Target, a PepSY domain-containing protein from Falseniella ignava: MTSFAEKYQIMPVAKAIARFQKLYPEAKLTKIQLEYEGPFLKYDLEGMDASTKYTIDLNAQTGETLKSSDRPLKEKEVARRDSYALNINNLLPLEEITQTALDAVPVDHPIQWELDRKRERTYWKVEVVNQQGGELYEAKVDAQEGTLLEMKLKH
Starting binder, a nanobody numbered straight along the chain: QVQLQESGGGLEQAGDSLRLSCAASGLTFPVLAMGWFRQAPGKEREFVAYIFVLYGDTYYTNSVKGRFTISRDNAKNTVYLQMNSLKPEDTAVYYCARVVIKRRGGSPSLENYWGQGTQVTVSS

Structure prediction before any mutation:
């Protein structure tokens, strides 16, 4: 079986999340992003506990920590901390999410994945480049059910 | 300041081979893909081949598949097009291209940079 993770040799998003949670067990994840950083893919994870924002960047292919930092929460962040928290329960494998995005248009190359939420729905925003490199599409795929929610041409 | 310089064009006989190269300088944004387009007299510029940086995936237009090979030298920031079994219909100005990703506030967009072009002429 050839999956997205096997083809691109990346650490699954679930392992990136687990690594963040092990380092910062009191923090709730507020940002989960995988992006092409040329020439590699990078995970960018952020989370907040009661007082502190934590950030880690990982080379998605080697697992190497590229950056690690923390800072005190700003006043707005303290007030809004719970509203930033992502719902990471029962996330589908990124391979399935990515395949749904790729099947929806004649495109070949995902370059960015951002977990986001709106109301009660958690979804991935997947940025995909067509085969000839001229067009960029954004797919929204439900992160727990795997259904395509939206597809639009950005260029 | 971004410069793409093609080289290797010329006049060839049908059935011959030719190798194009294109070196890039001045790029400060991540390169997603490198490739070649061509434009024959009186026709629109058409896609020929791309190679994507992340895993080296290659794509070709149907009329060149099996005859042309795209490759790269990462250390030299150079992309090549090996053109075998040339046909008169391959006659065109060949342009190299780079697709880069720019991000503003985390939102990606694509930008293309083009070379000046190199003439390939194939006589029967």
């Amino acid at each position: 079986m050839t999956s997205f993770a096997e083809k691109y040799q990346i650490m699954p998003v679930a392992k990136a999340i687990a690594r963040f949670q092990k380092l910062y067990p009191e923090a709730k994840l507020t940002k989960i992003q995988l992006e092409y950083e040329g020439p590699f893919l990078k995970y960018d994870l952020e989370g907040m506990d009661a007082s502190t924002k934590y950030t880690i960047d990982l080379n998605a292919q080697t697992g190497e920590t590229l950056k690690s930092s923390d800072r005190p929460l700003k006043e707005k962040e303290v007030a809004r901390r719970d509203s930033y928290a992502l719902n990471i329960n029962n996330l589908l494998p990124l391979e399935e999410i990515t395949q749904t995005a790729l099947d929806a248009v004649p495109v070949d190359h995902p370059i960015q994945w951002e977990l986001d939420r709106k109301r009660e729905r958690t979804y991935w925003k997947v940025e995909v480049v067509n085969q000839q490199g001229g067009e960029l599409y954004e797919a929204k795929v439900d992160a727990q059910e795997g259904t395509l929610l939206e597809m639009k041409l950005k260029h | 300041q971004v410069q793409l310089q093609e080289s290797g064009g010329g006049l060839e006989q049908a059935g011959d081979s030719l190798r194009l190269s294109c070196a890039a300088s001045g790029l400060t944004f991540p390169v997603l893909a490198m490739g070649w387009f061509r434009q024959a007299p009186g026709k629109e510029r058409e896609f020929v081949a791309y190679i994507f940086v992340l895993y080296g995936d290659t794509y070709y237009t149907n009329s060149v598949k099996g005859r042309f090979t795209i490759s790269r030298d990462n250390a030299k920031n150079t992309v090549y097009l090996q053109m075998n079994s040339l046909k008169p219909e391959d006659t065109a100005v060949y342009y190299c291209a780079r697709v880069v990703i720019k991000r503003r506030g985390g939102s990606p967009s694509l930008e293309n940079y083009w070379g000046q072009g190199t003439q390939v002429t194939v006589s029967s």

Computed structures and interface scores, not lab measurements, stand behind everything said here about binding.

### Design 1: V31M + L32I + R103Y

As a variant of the incumbent, here the starting nanobody, V31M + L32I + R103Y is predicted to be a far weaker binder of the target. The model no longer settles on a trustworthy placement, so there are no new contacts to read. What's at stake is clear from the old ones. In CDR1, the binder's V31 makes a backbone hydrogen bond to the target's Y36, and L32 packs against Y36, I111 and V129. In CDR3, R103 has a salt bridge with the target's E35 plus hydrogen bonds to Q112 and the backbone of Y36. My inference is that R103Y hurts because tyrosine has no positive charge to offer E35, but the three swaps aren't separated. The incumbent stays.

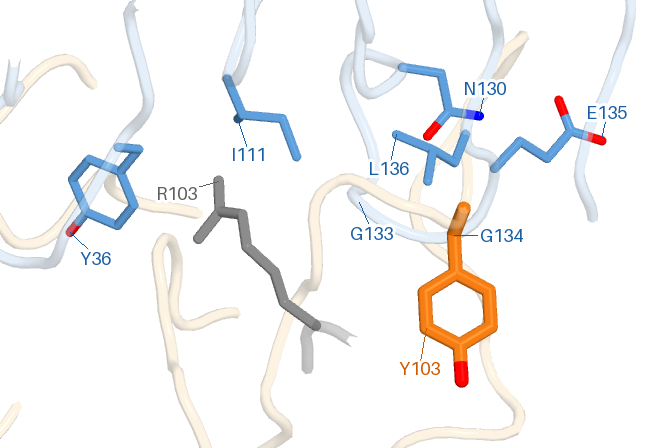
R103Y, with the variant laid onto the earlier design's pose: old side chain gray, new one orange, and target residues, including Y36, I111 and L136, blue. Here and below, any dashes link polar atoms that lie close in one sampled model; the text follows the consensus of the predictions, so the two can differ.

### Design 2: D57G + Y59T + P108S

I'd call D57G + Y59T + P108S a clear loser for binding the target, going by the prediction. Confidence in the docked pose collapses again. Before the swaps, D57 in CDR2 forms a salt bridge with the target's K7 and packs on H109. Its neighbor Y59 hydrogen-bonds to H109 and packs on H109 and Q131. Over in CDR3, P108 packs on Q112, E127 and L136. Glycine has no side chain to carry a charge, so the K7 salt bridge can't form, which probably contributes. How much each swap costs is unknown. The incumbent stays.

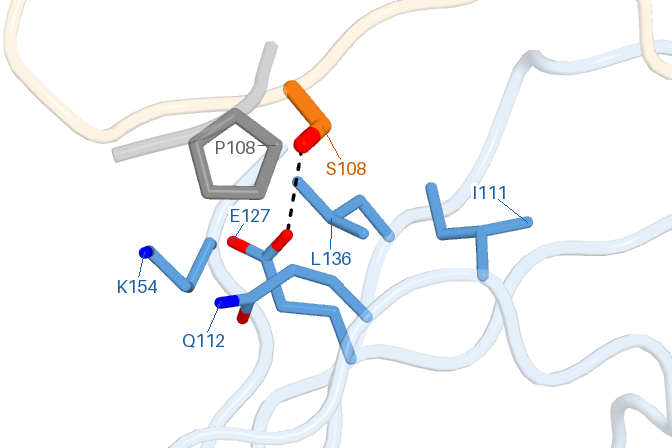
P108S, with the target's I111, Q112, E127, L136 and K154 drawn.

### Design 3: F52W + L110T

The verdict on F52W + L110T is strongly reduced binding, as predicted. In the incumbent, F52 of CDR2 packs on the target's H109 and Q131, while L110, late in CDR3, packs on V129 and L136. Both swaps change the size or polarity of a side chain that touches the target, but the variant has no reliable pose, so the contacts don't show which one does the damage, or how. The incumbent stays.

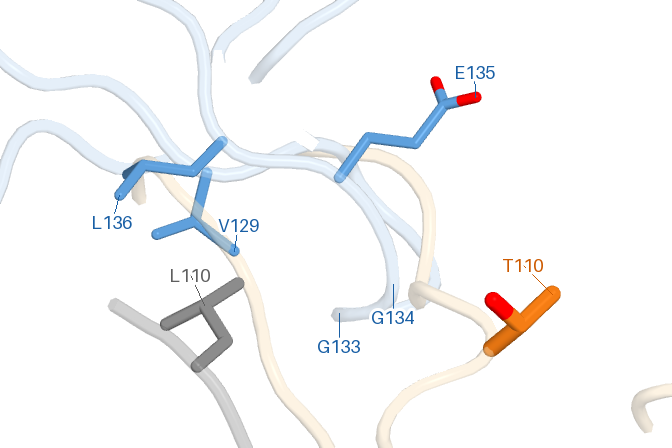
L110T, laid onto the earlier design's pose, with the target's V129, G133, G134, E135 and L136 drawn.

### Design 4: F29G + A33P + R104S

As a variant of the incumbent, F29G + A33P + R104S is expected to be a far weaker binder of the target. The odd part is that none of the three original residues has a steady contact with the target: F29 and A33 sit in CDR1, R104 in CDR3. The placement still becomes unreliable. Contacts can't explain this one. An indirect effect on loop shape is possible, since proline is more rigid than alanine, but that's a guess. The incumbent stays.

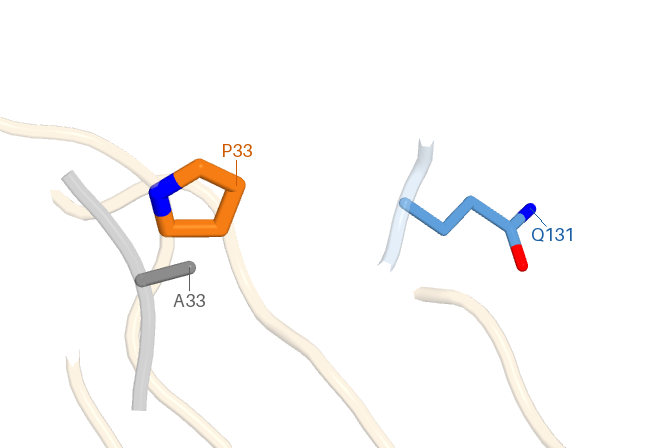
A33P, with the target's Q131 drawn.

### Design 5: F52W + L110T + E111Y

I'd call F52W + L110T + E111Y a winner for binding the target, at least in the model. This is the design 3 pair plus E111Y, so adding Y111 is what separates a failed prediction from a good one. Yet neither E111 nor Y111 touches the target steadily, so the contacts don't say why it helps.

The other two positions are easier to read. W52 packs on the target's H109, V129 and Q131 and hydrogen-bonds to the backbone of Q131. T110 trades L110's greasy packing for hydrogen bonds to H155 and the backbone of G133. P108 gains a backbone hydrogen bond to K154 but loses L136, and framework residue F37 now packs on Q132. On the debit side, L32 loses V129 and Y50 loses its hydrogen bond to the backbone of Q132. All three swaps go into the new incumbent.

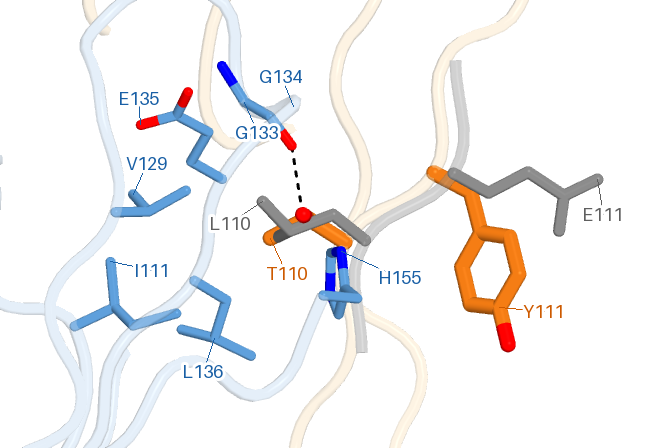
L110T and E111Y, with target residues including V129, G133, L136 and H155 drawn.

### Design 6: L32I + V99G

The verdict on L32I + V99G is sharply reduced binding, again a prediction. L32 packs on the target's Y36 and I111 in the incumbent, and V99, at the start of the CDR3 contacts, packs on G133. Neither contact can be traced afterwards, because the pose isn't dependable. Glycine strips away the side chain V99 uses for packing, a plausible part of the loss. L32I also appears in design 1, but never by itself, so its own cost stays open. The incumbent stays.

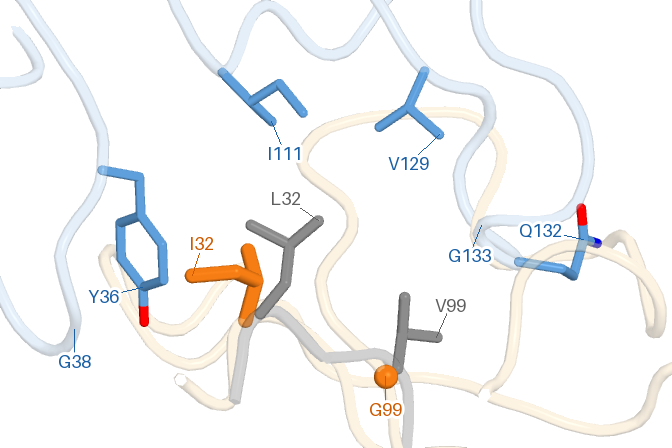
L32I and V99G, laid onto the earlier design's pose, with target residues including Y36, I111 and G133 drawn.

### Design 7: Y55E + D57Q

As a variant of the incumbent, Y55E + D57Q is predicted to be a much weaker binder of the target. Both positions are in CDR2, over the target's N-terminal helix: Y55 packs on K7 and Y8, and D57 holds the salt bridge with K7. The model can't place the variant with confidence. Glutamine is polar but uncharged, so it can't replace that salt bridge, and this likely matters. D57G in design 2 fits the same reading, though it came with company too. The incumbent stays.

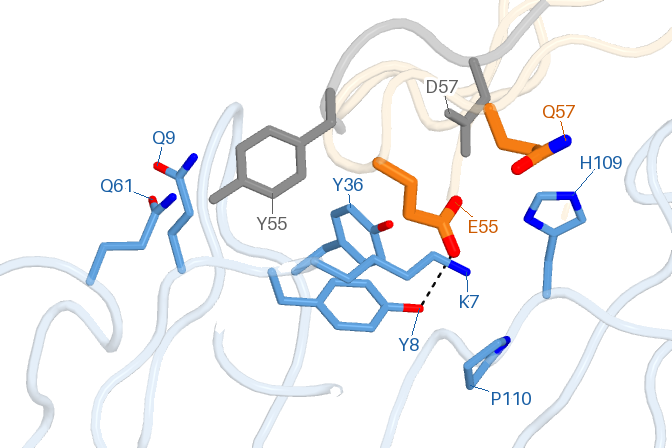
Y55E and D57Q, with target residues including K7, Y8, Q61 and H109 drawn.

### Design 8: Y50I + T58K

I'd call Y50I + T58K a winner for binding the target, on the computed evidence. I50 still packs on the target's Q132, just as Y50 did, and position 58 has no steady contact before or after. Elsewhere, W52 now also packs on I111, while V31 loses its backbone hydrogen bond to Y36 and F37 loses Q132. That's a mixed ledger, and it doesn't really explain the improvement or say which swap deserves the credit. What it does suggest is that position 50 can do its job without an aromatic ring. Both swaps go into the new incumbent.

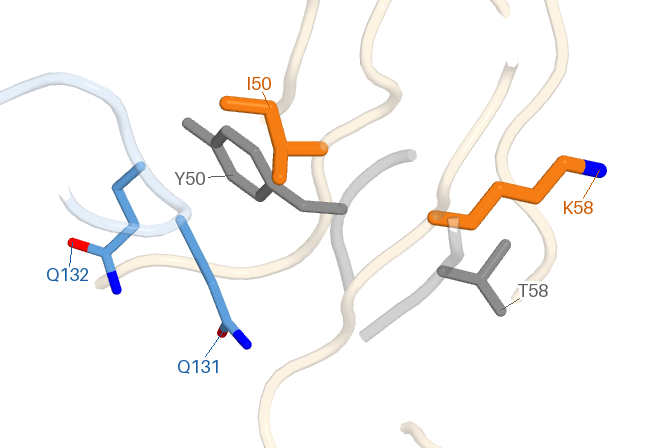
Y50I and T58K, with the target's Q131 and Q132 drawn.

### Design 9: V53I + G106K

The verdict on V53I + G106K is heavily reduced binding, by prediction. This time the pose holds, so we can see what changes. V53 in CDR2 packs on the target's P39; I53 only grazes G38 and P39. G106 in CDR3 makes a backbone hydrogen bond to Q112; K106 loses it and has just loose contact with Q112, E114 and D116. R103 also drops its hydrogen bond to the backbone of Y36. Lysine is far bulkier than glycine, which may be what upsets this stretch, and its charge near two acidic residues doesn't rescue the design. The incumbent stays.

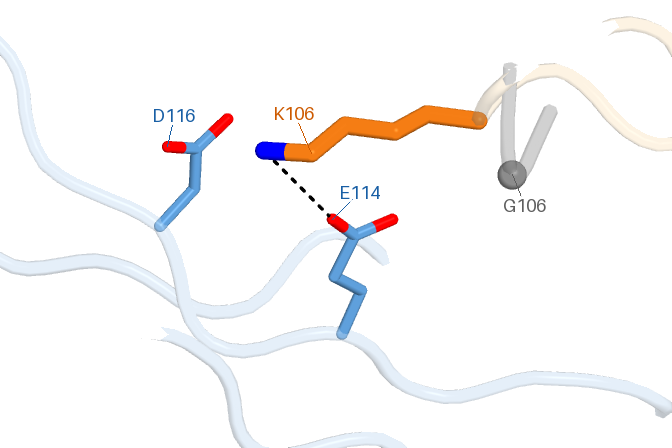
G106K, with the target's E114 and D116 drawn.

### Design 10: L32V + V53R + Y59R

As a variant of the incumbent, L32V + V53R + Y59R is modelled as a far weaker binder of the target. L32 packs on the target's Y36 and I111, V53 on P39, and Y59 on H109 and Q131, with a hydrogen bond to H109 as well. None of this survives in a pose worth trusting. Arginine lacks tyrosine's aromatic ring, so R59 probably can't replace that packing, but three contact residues change at once and the blame can't be divided. The incumbent stays.

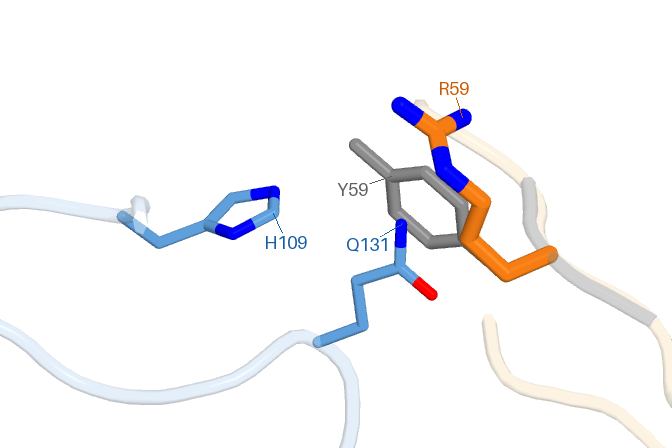
Y59R, laid onto the earlier design's pose, with the target's H109 and Q131 drawn.

### Design 11: Y59W + S109L + T110R

I'd call Y59W + S109L + T110R a heavy loser for binding the target, as computed. Y59 is the same H109 and Q131 contact as before. S109 has only a light touch on the target's L136 and H155, and T110 hydrogen-bonds to H155 and the backbone of G133. The variant has no dependable pose. Tryptophan keeps an aromatic ring at 59 but lacks tyrosine's hydroxyl, so a ring alone may not be enough there. The swaps at 109 and 110 could equally be at fault. The incumbent stays.

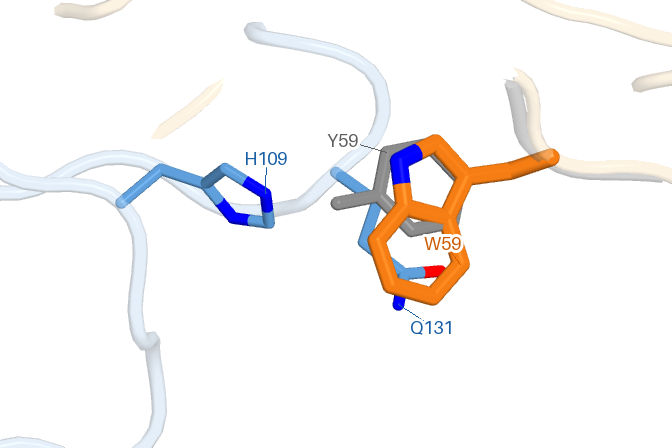
Y59W, laid onto the earlier design's pose, with the target's H109 and Q131 drawn.

### Design 12: Y59R + V99P + G106A

The verdict on Y59R + V99P + G106A is severely reduced binding, in the prediction. Three contacts are put at risk: Y59 with the target's H109 and Q131, V99 packing on G133, and G106's backbone hydrogen bond to Q112. The pose is lost, so the result can't be pinned on any one of them. Y59R has now been in two failures, each time with partners. Alanine is a small change from glycine, so size alone makes G106A a less obvious suspect. The incumbent stays.

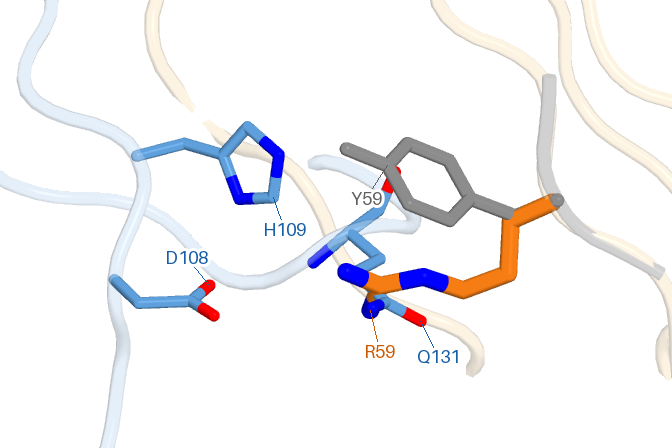
Y59R, laid onto the earlier design's pose, with the target's D108, H109 and Q131 drawn.

### Design 13: W52F + S107T + T110L

As a variant of the incumbent, W52F + S107T + T110L is predicted to be a weaker binder of the target, though it keeps a readable pose. F52 still packs on H109, V129 and Q131 but loses Y36, I111 and the hydrogen bond to the backbone of Q131. S107's hydrogen bond to K154 fades to a loose touch with T107. L110 packs on V129 but gives up the hydrogen bonds to G133 and H155, and P108 loses its backbone bond to K154.

There are gains too: V31 bonds to Y36 through its backbone again, L32 reaches V129, and D57 hydrogen-bonds to H109. They don't seem to cover the losses, perhaps because phenylalanine and leucine side chains can't hydrogen-bond. The incumbent stays.

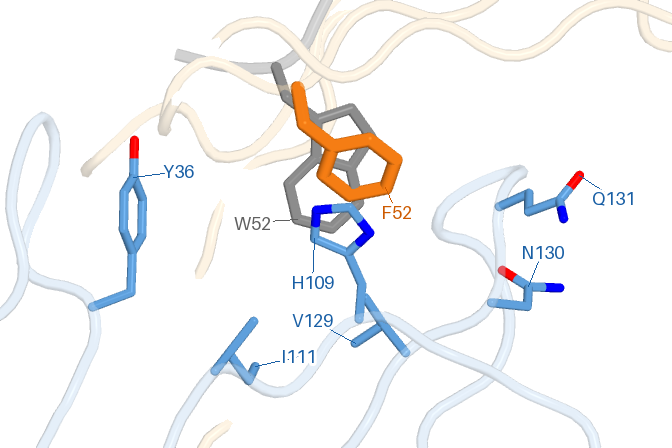
W52F, with target residues including Y36, H109, I111, V129 and Q131 drawn.

### Design 14: Y55L + Y59Q + R103N

I'd call Y55L + Y59Q + R103N a decisive loser for binding the target, if the model is right. It touches three busy positions: Y55 on the target's K7 and Y8, Y59 on H109 and Q131, and R103 on E35, Y36 and Q112. No credible pose comes back. Asparagine is polar but uncharged, so the salt bridge with E35 has to go, the same problem as R103Y in design 1. The other two swaps may share the blame. The incumbent stays.

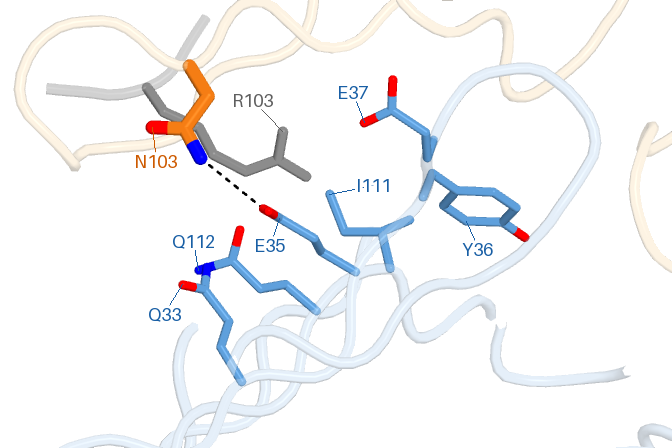
R103N, with target residues including E35, Y36 and Q112 drawn.

### Design 15: F29D + G106S + N112I

The verdict on F29D + G106S + N112I is improved binding, as predicted. S106 keeps G106's backbone hydrogen bond to the target's Q112 and adds one to E114. Serine is small and polar, which seems to suit this spot. I112 only brushes Q132 and G134, where N112 had no steady contact, and position 29 has none before or after. P30 now packs on Y36 and V31 regains its backbone bond there, while W52 loses I111. S106 has the clearest new contact, but the swaps aren't tested apart. All three go into the new incumbent.

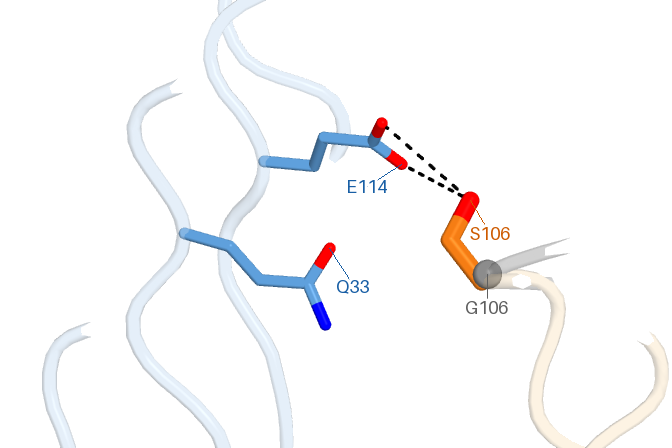
G106S, with the target's Q33 and E114 drawn.

### Design 16: Y55M + P108S + T110I

As a variant of the incumbent, Y55M + P108S + T110I is expected to be a weaker binder of the target. M55 still packs on K7 and Y8 but loses Y55's hydrogen bonds to Q61 and the backbone of Y8; methionine has no hydroxyl to make them. S108 replaces packing with hydrogen bonds to Q112 and E127, and the backbone bond to K154 disappears. I110 packs on V129, L136 and H155 and keeps its backbone bond to H155, but loses G133. The hydrogen bonds from S106 to E114 and S107 to K154 vanish as well. The incumbent stays.

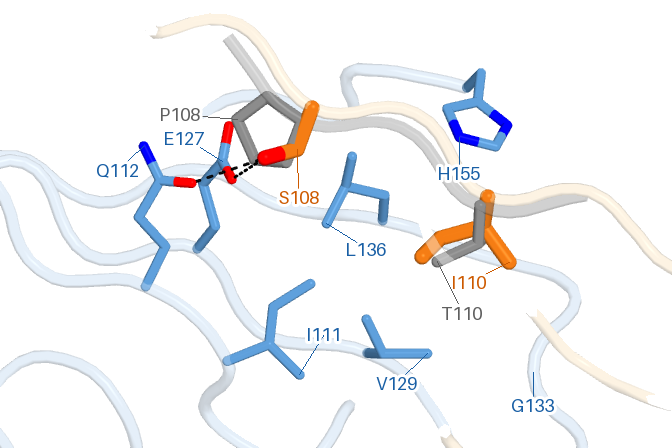
T110I and P108S, with target residues including Q112, E127, V129, G133 and H155 drawn.

### Where the incumbent ends up

The overall best is design 15, predicted to bind far better than the starting nanobody. It carries F29D, Y50I, F52W, T58K, G106S, L110T, E111Y and N112I.

Best design: QVQLQESGGGLEQAGDSLRLSCAASGLTDPVLAMGWFRQAPGKEREFVAIIWVLYGDKYYTNSVKGRFTISRDNAKNTVYLQMNSLKPEDTAVYYCARVVIKRRGSSPSTYIYWGQGTQVTVSS

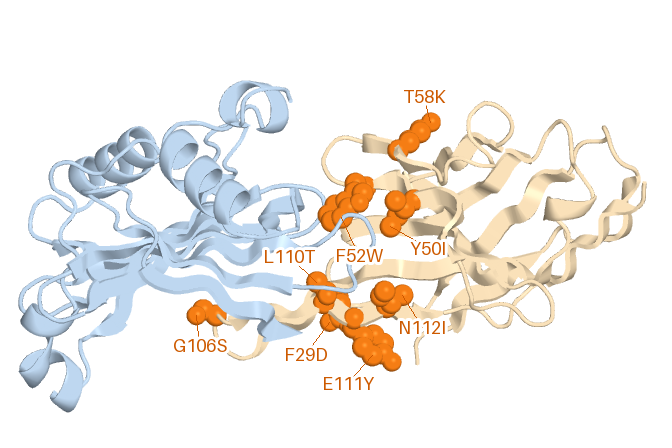
The whole final complex, target pale blue and binder pale orange, with the side chains that differ from the start as orange spheres.

### What this target wants from a binder

The predictions favor charges matched to the target at two places: an acid at 57 for K7 and an arginine at 103 for E35. Every uncharged replacement tried there sits in a far weaker design, always with other swaps. They also favor tyrosine at 55 and 59. Nothing else tried at either position holds up, and at 59 neither tryptophan's ring nor threonine's hydroxyl is enough in the combinations tested.

Greasy packing matters around the target's Y36 and I111, where L32 and I101 sit, and L54 covers Y8, Y36, F40 and L41. I101 and L54 are never swapped, so their importance is read from contacts alone. Keep L32, V53 and V99 as they are until someone tests them singly; even close relatives such as L32I and V53I appear only in losing combinations.

Tryptophan at 52 and threonine at 110 look good once Y111 is present, and not before. At 106, stay small: serine is favored, lysine is not, and alanine is unresolved. Keep P108, since serine there appears only in weaker designs. Finally, don't treat residues without contacts as free: design 4 fails on three of them, and E111Y helps without touching the target.